# Redesigning a nanobody against a PEBP family protein

The surface this nanobody covers is made mostly of loops, where leucines, prolines and aromatic rings lie near a lysine-bearing helix. It belongs to a PEBP family protein from Desulfatibacillum.

Target sequence: MNPNGILELTVASSAFEDLETIPFEHTQFGANRSVPLAWEGAPEGVKSYAVVANDPDAPSPRLRLFNFTHWVVFDIPPDMASLEPGLPVKPLLEKGIKQGKNGYGKNGYAGPKPPFGEHRYIFTVYALDAMLGLDPAKTGKKALIKAMRGRILAQGKITGLYKKG

Starting nanobody: QVQLQESGGGLVQAGGSLRLSCAASGNVDSNFPLGWYRQAPGKEREFVAGIRDDDTNYADSVKGRFTISRDNAKNTVYLQMNSLKPEDTAVYYCAAFNVITDILYWGQGTQVTVSS

Predicted starting complex, target first:
Amino acid sequence: MNPNGILELTVASSAFEDLETIPFEHTQFGANRSVPLAWEGAPEGVKSYAVVANDPDAPSPRLRLFNFTHWVVFDIPPDMASLEPGLPVKPLLEKGIKQGKNGYGKNGYAGPKPPFGEHRYIFTVYALDAMLGLDPAKTGKKALIKAMRGRILAQGKITGLYKKG
Amino acid sequence: QVQLQESGGGLVQAGGSLRLSCAASGNVDSNFPLGWYRQAPGKEREFVAGIRDDDTNYADSVKGRFTISRDNAKNTVYLQMNSLKPEDTAVYYCAAFNVITDILYWGQGTQVTVSS
């Protein structure tokens, strides 16, 4: 959905600047630790946040055969404005936060592992007017996007880059 | 191991239609990205369409004219090409990508020629 009136969140990471390289420890080549994210500018009425990390350059920017989902997070409480690094790969985290299936079918963060070229890793944070309450074992990016339609109050993104080597 | 075999290429008049098939053998499931690329004489190979599960992606030059689809029971991916133009003339290659091993597989290609 493309409604007028979706406000902007400012999204940042303490691990990398927008359009800069994601550190090795946050990649599958290193420790595969989830990136820290922080956001500002949430409007009134937010009931939850969601995060989707997506790589549109798979398997390479020239090939772009498919979009790869690196992370699906939802039901983040409205009083939170950040995610700490190094979240475990499991469907249910503390405070009711849920992780859906990534492009490997795992419930959690899969860091950059570009096979060819330099890829963009786009982390989008959505401020929502409801808790979604979806079953994380049955929720990938597609199901999350469908559930968010008509519920997005604000969104913003930060993009990191990674090239093997 | 994955092996890909394209078929269905040929000569067709501009405005016509053609359906390409790519039979995939080996350890392939519906979550395995598959797609079509093409290479015209003297040009680099370019992306045409991709499919993973039921998510599809298209190059801008073919949107609205080409449709990618997949028959999981037959491990076959299809490219329905409508409203063909002479600039669609190329060898069309099927590709598959293993997201676990990062191995990219190519078929041998099938010639599509669109006459004006």
């Amino acid at each position: 959905m493309n409604p007028n009136g979706i406000l902007e969140l400012t999204v940042a990471s303490s691990a990398f600047e927008d359009l800069e390289t994601i550190p090795f420890e946050h990649t599958q080549f290193g420790a595969n630790r989830s990136v820290p994210l922080a956001w500002e500018g949430a409007p009134e009425g937010v009931k939850s946040y969601a995060v989707v990390a997506n790589d549109p350059d798979a398997p390479s920017p020239r090939l772009r055969l498919f979009n790869f989902t690196h992370w699906v997070v939802f039901d983040i409480p409205p009083d939170m404005a950040s995610l700490e690094p190094g979240l475990p790969v499991k469907p249910l985290l503390e405070k009711g936060i849920k992780q859906g299936k990534n492009g490997y079918g795992k419930n959690g963060y899969a860091g950059p592992k570009p096979p060819f070229g330099e890829h963009r890793y786009i982390f989008t944070v959505y401020a929502l007017d409801a808790m979604l309450g979806l079953d994380p074992a049955k929720t990938g990016k597609k199901a999350l996007i469908k559930a968010m339609r008509g519920r997005i109050l604000a969104q913003g993104k930060i993009t990191g880059l990674y090239k093997k080597g | 191991q994955v092996q890909l075999q394209e078929s269905g290429g040929g000569l067709v008049q501009a405005g016509g239609s053609l359906r390409l098939s790519c039979a995939a053998s080996g350890n392939v499931d519906s979550n395995f990205p598959l797609g079509w690329y093409r290479q015209a004489p003297g040009k680099e190979r370019e992306f045409v369409a991709g499919i993973r599960d039921d998510d599809t992606n298209y190059a801008d030059s073919v949107k609205g004219r080409f449709t990618i689809s997949r028959d999981n029971a037959k491990n076959t991916v299809y490219l329905q090409m409508n409203s063909l133009k002479p600039e669609d003339t190329a060898v069309y290659y099927c590709a598959a990508f293993n997201v676990i091993t990062d191995i990219l597989y190519w078929g041998q290609g099938t010639q599509v020629t669109v006459s004006s």

The structures and binding effects described here are computed, not measured, and may be mistaken. Numbering runs sequentially along each chain rather than following an antibody scheme. Every change is to the nanobody, and each design is compared with the baseline, the best design so far.

## Asp53 to Arg

Asp53, in CDR2, has no steady contact with the target. What happens when Arg reverses its charge?

Computed binding goes down. Arg53 finds no steady partner either, and the binder's Val99 loses its packing against target Phe68 and Tyr104, suggesting an indirect effect on the binding loops. Asp53 stays.

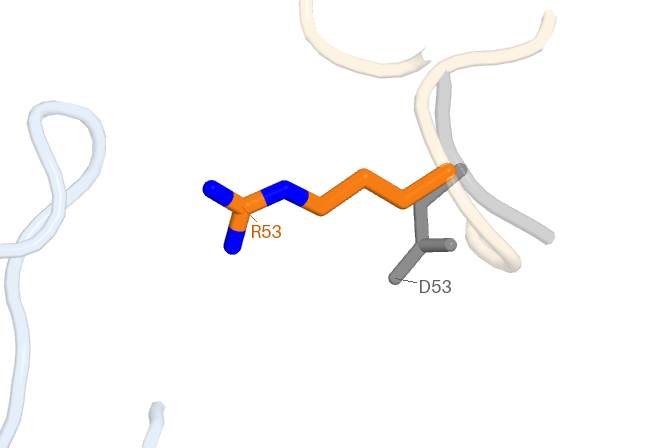
Asp53 to Arg, with the old side chain gray and the new one orange; target residues, blue in other close-ups, are too distant to be drawn. These views use one predicted model apiece and draw its polar contacts as dashes; a bond that most other predictions lack is treated as absent in the text.

## Val99 to Ile

Val99, in CDR3, rests against target Phe66, Phe68 and Tyr104. How does Ile, one carbon larger, fare among these rings?

The modelled interaction gets stronger, and Ile99 enters the baseline. It touches target Phe66 and Tyr104 but no longer Phe68, so the gain may reflect a snugger hydrophobic fit.

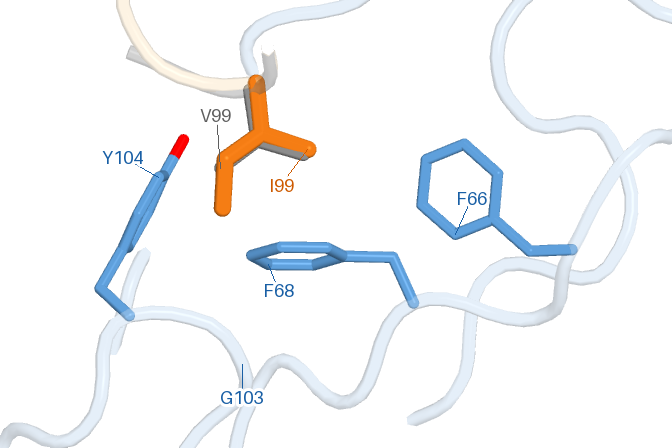
Val99 to Ile, beside target Phe66, Phe68, Gly103 and Tyr104.

## Phe97 to Val and Asp102 to Phe

In CDR3, Phe97 contacts target Pro59, Phe66 and Pro115, while Asp102 also meets Pro115. What if Val replaces the first and Phe the second?

Computed binding falls sharply, and the nanobody cannot be placed reliably. A ring at 102 may be no substitute for one at 97, though either change could be responsible. Neither is kept.

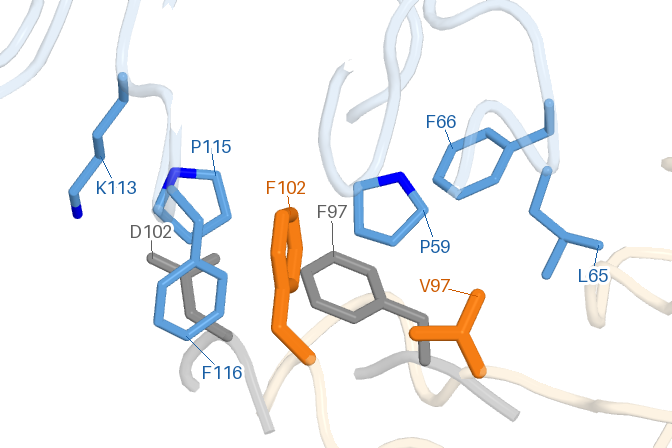
Phe97 to Val and Asp102 to Phe, with target Pro59, Phe66, Lys113 and Pro115.

## Phe97 to Trp

How does the larger ring of Trp suit Phe97's place among target Pro59, Phe66 and Pro115?

The change is predicted to be very damaging. Trp97 keeps target Pro59 but trades Phe66 and Pro115 for Ala58 and Phe68. The binder's Ile99 also switches from target Phe66 to Phe68, while its Arg52 picks up Phe66. The extra bulk seems to rearrange the packing, and Phe97 stays.

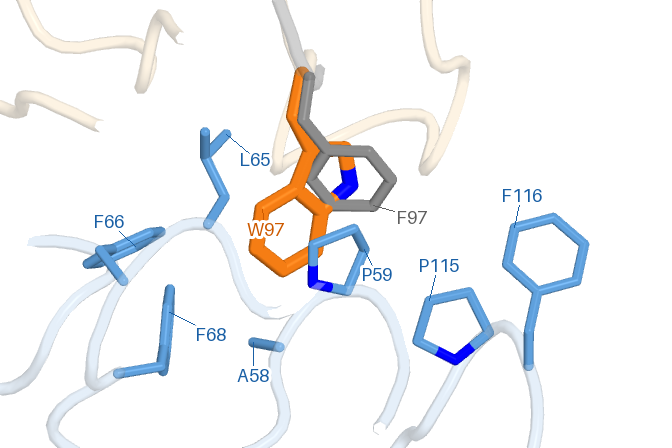
Phe97 to Trp, among target Ala58, Pro59, Phe66, Phe68 and Pro115.

## Arg52 to Gly and Asp55 to Asn

In CDR2, Arg52 hydrogen-bonds to the backbone of target Gly103, and Asp55 grazes target Lys142. What comes of making them Gly and Asn?

The modelled interaction gets much weaker, so the pair is dropped. Gly52 only brushes target Phe66, and Asn55 target Asn67. The binder's Ile99 gains target Phe68, but its Asp54 loses a salt bridge to target Lys142. Glycine may leave a gap or loosen the loop, though its effect is not isolated.

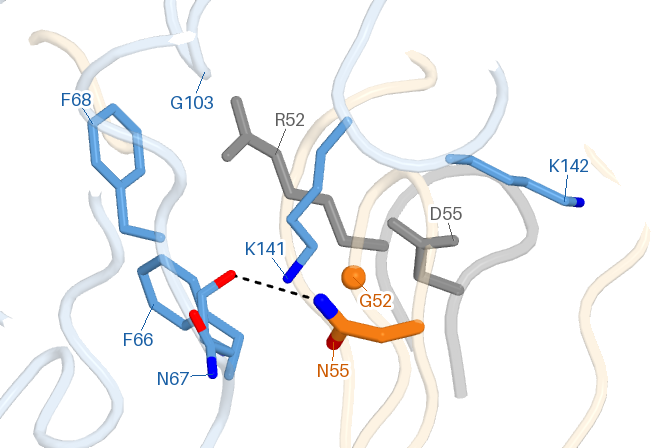
Arg52 to Gly and Asp55 to Asn, near target Phe66, Asn67, Gly103 and Lys142.

## Phe97 to Met

Met is hydrophobic like Phe, but flexible. Can it take over Phe97's contacts with target Pro59, Phe66 and Pro115?

Computed binding goes down steeply, and the baseline holds. Met97 reaches target Pro59 and Phe66 but misses Pro115, probably because it lacks a ring's broad face.

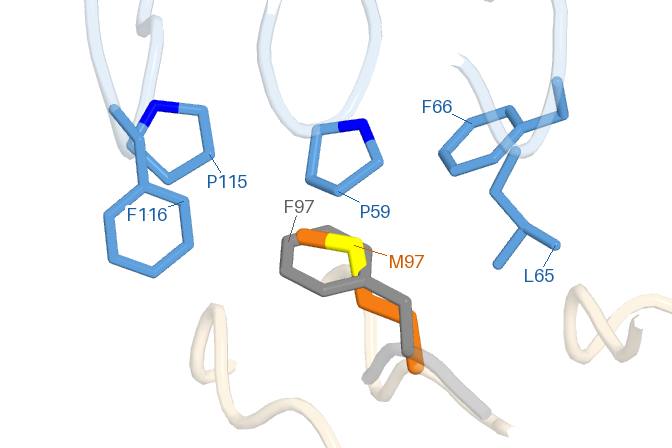
Phe97 to Met, with target Pro59, Phe66 and Pro115.

## Pro33 to Glu and Leu34 to Val

In CDR1, Pro33 lies against target Leu65 and Phe66, and Leu34 just reaches Leu65. How do Glu and Val do in their places?

Together they are predicted to be highly damaging and are discarded. No dependable binding arrangement emerges. A charge beside hydrophobic residues could be costly, though Val34 may contribute too.

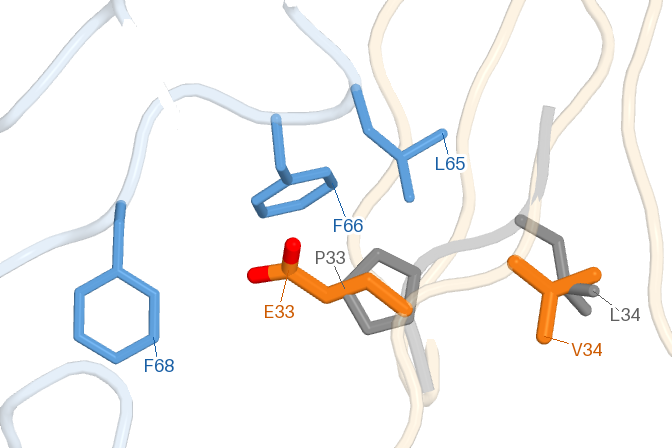
Pro33 to Glu and Leu34 to Val, beside target Leu65, Phe66 and Phe68.

## Pro33 to Trp and Gly50 to Arg

Pro33 touches target Leu65 and Phe66, while Gly50 in CDR2 skims Leu65. What do the larger Trp and Arg do here?

The modelled interaction becomes far weaker, and the nanobody's position is uncertain. Crowding around target Leu65 is plausible from either change. Both original residues remain.

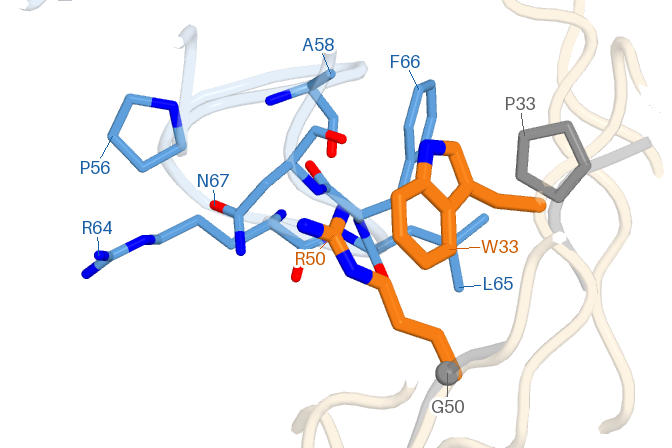
Pro33 to Trp and Gly50 to Arg, overlaid on the baseline's pose near target Arg64, Leu65 and Phe66.

## Arg52 to Met and Phe97 to Ser

Arg52 bonds to the target's Gly103 backbone, and Phe97 meets its Pro59, Phe66 and Pro115. What follows from Met at 52 and Ser at 97?

Computed binding drops a long way, leaving no trustworthy model of the complex. Small, polar Ser probably cannot replace the ring's packing, although Met52's share is unknown. The baseline is unchanged.

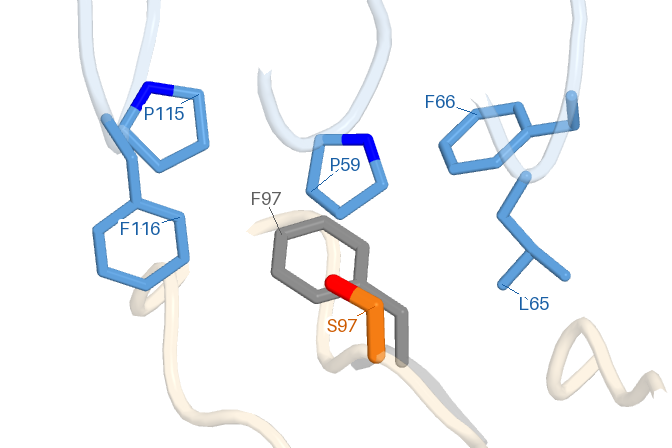
Phe97 to Ser, overlaid on the baseline's pose with target Pro59, Phe66 and Pro115.

## Asn57 to Tyr and Asp102 to Ser

Asn57 in CDR2 lightly touches target Arg64 and Leu65, and Asp102 leans on target Pro115. How does a design with Tyr57 and Ser102 compare?

It is predicted to be strongly damaging and is set aside. Tyr57 packs against target Phe66 and Asn67, the binder's Ile99 gains target Phe68, and Ser102 only grazes target Pro115 and Phe116. Looser packing at 102, or disturbance from Tyr57, may outweigh the added contacts.

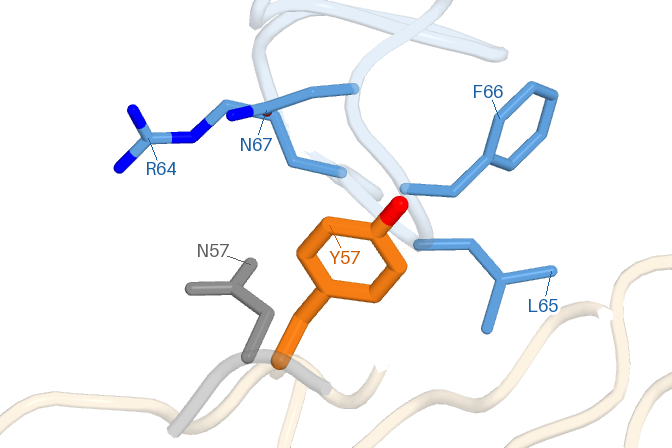
Asn57 to Tyr, alongside target Arg64, Leu65, Phe66 and Asn67.

## Arg52 to Ile and Phe97 to Ile

What if Ile replaces both Arg52, which bonds to target Gly103, and Phe97, which sits on target Pro59, Phe66 and Pro115?

The modelled interaction weakens greatly, with no reliable placement, and neither change survives. Branched Ile may be a poor match for the ring's site, but the two effects cannot be separated.

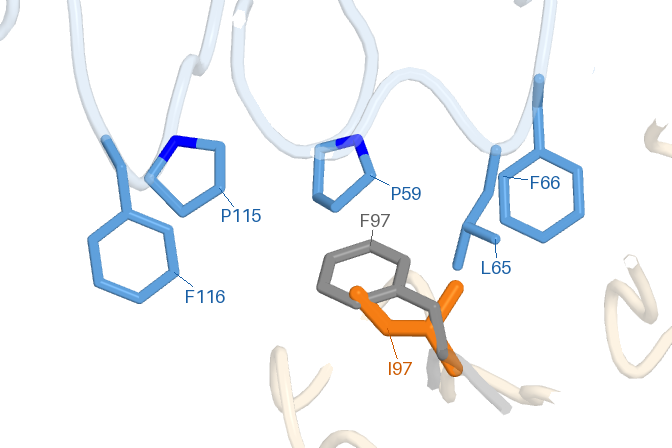
Phe97 to Ile, facing target Pro59, Phe66 and Pro115.

## Ile103 to Pro

Ile103, in CDR3, makes no lasting contact with the target. Does changing it to Pro matter?

Computed binding goes down heavily, so Ile103 stays. Pro103 has no steady contact either, and the contacts do not explain the result. Proline restricts the backbone and may distort CDR3.

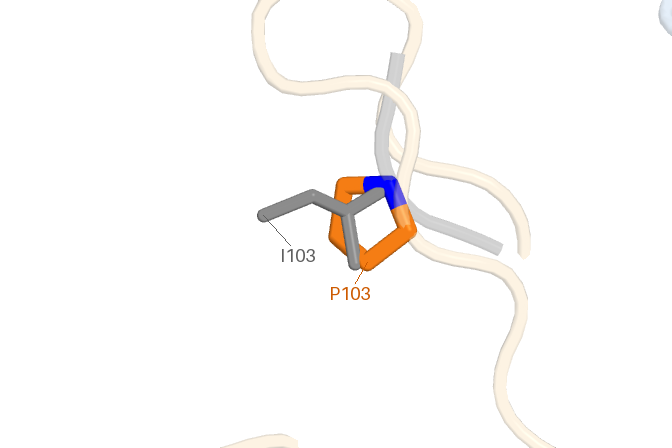
Ile103 to Pro, with no target residue near enough to show.

## Phe97 to Leu

Leu branches at the same carbon as Phe. Can it fill Phe97's role against target Pro59, Phe66 and Pro115?

The change is predicted to be severely damaging and is not kept. The complex is too uncertain to assign contacts, but hydrophobicity alone appears insufficient here.

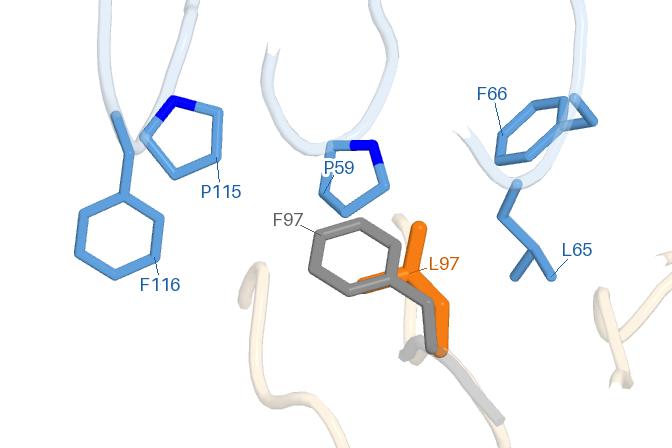
Phe97 to Leu, near target Pro59, Phe66 and Pro115.

## Arg52 to Phe and Asp55 to Glu

Arg52 donates a hydrogen bond to target Gly103, and Asp55 sits at the edge of target Lys142. What do Phe and Glu make of these positions?

Computed binding goes up, and both changes join the baseline. Phe52 gives up the hydrogen bond and packs against target Phe66 and Phe68, while Glu55 forms a salt bridge with target Lys141. Aromatic packing, the longer acid's reach or both could account for the gain.

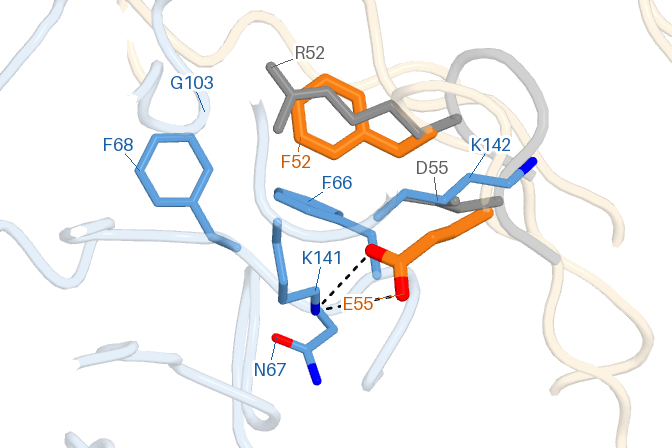
Arg52 to Phe and Asp55 to Glu, with target Phe66, Phe68, Lys141 and Lys142.

## Pro33 to Ala

Pro33 rests on target Leu65 and Phe66. How does the smaller Ala compare?

The change is predicted to be advantageous and is carried forward. Ala33 touches the same residues, so the contacts offer no explanation. It may relax the backbone while remaining small and nonpolar.

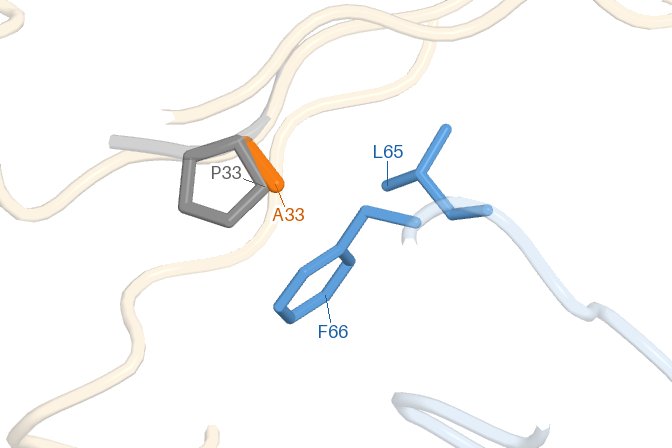
Pro33 to Ala, against target Leu65 and Phe66.

## What this target wants from a binder

The best design combines Pro33 to Ala, Arg52 to Phe, Asp55 to Glu and Val99 to Ile. Its computed binding is far stronger than the starting nanobody's, and its interface is predicted with confidence.

Final nanobody: QVQLQESGGGLVQAGGSLRLSCAASGNVDSNFALGWYRQAPGKEREFVAGIFDDETNYADSVKGRFTISRDNAKNTVYLQMNSLKPEDTAVYYCAAFNIITDILYWGQGTQVTVSS

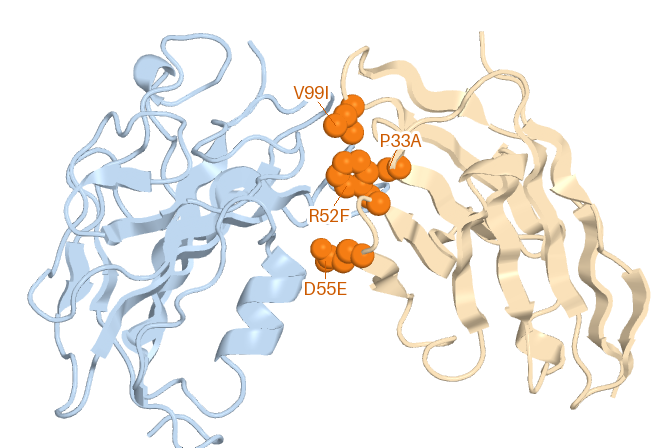
The final complex, with the target pale blue, the binder pale orange and the changed side chains as orange spheres.

The predictions favor closely fitted hydrophobic packing around target Phe66. The clearest preference is for Phe at binder position 97, which in the final design contacts target Pro59, Phe66, Pro115 and Phe116. Around it, they favor a small nonpolar Ala at 33, Ile at 99, and an aromatic Phe at 52 paired with Glu at 55, whose charge meets target Lys141.

Unchanged binder residues complete the modelled interface. Framework aromatics Tyr37, Phe47 and Trp106 cover target Leu63 and Leu65, and Tyr37 and Asn57 hydrogen-bond to the target's backbone. The binder's Ile100 and Asp102 rest on target Tyr104 and Pro115, respectively.

The predictions argue against a larger ring or a nonaromatic side chain at binder position 97 and, less certainly because those changes come in pairs, against bulk or charge at 33. They also disfavor Arg at 53 and Pro at 103, even though neither position steadily touches the target.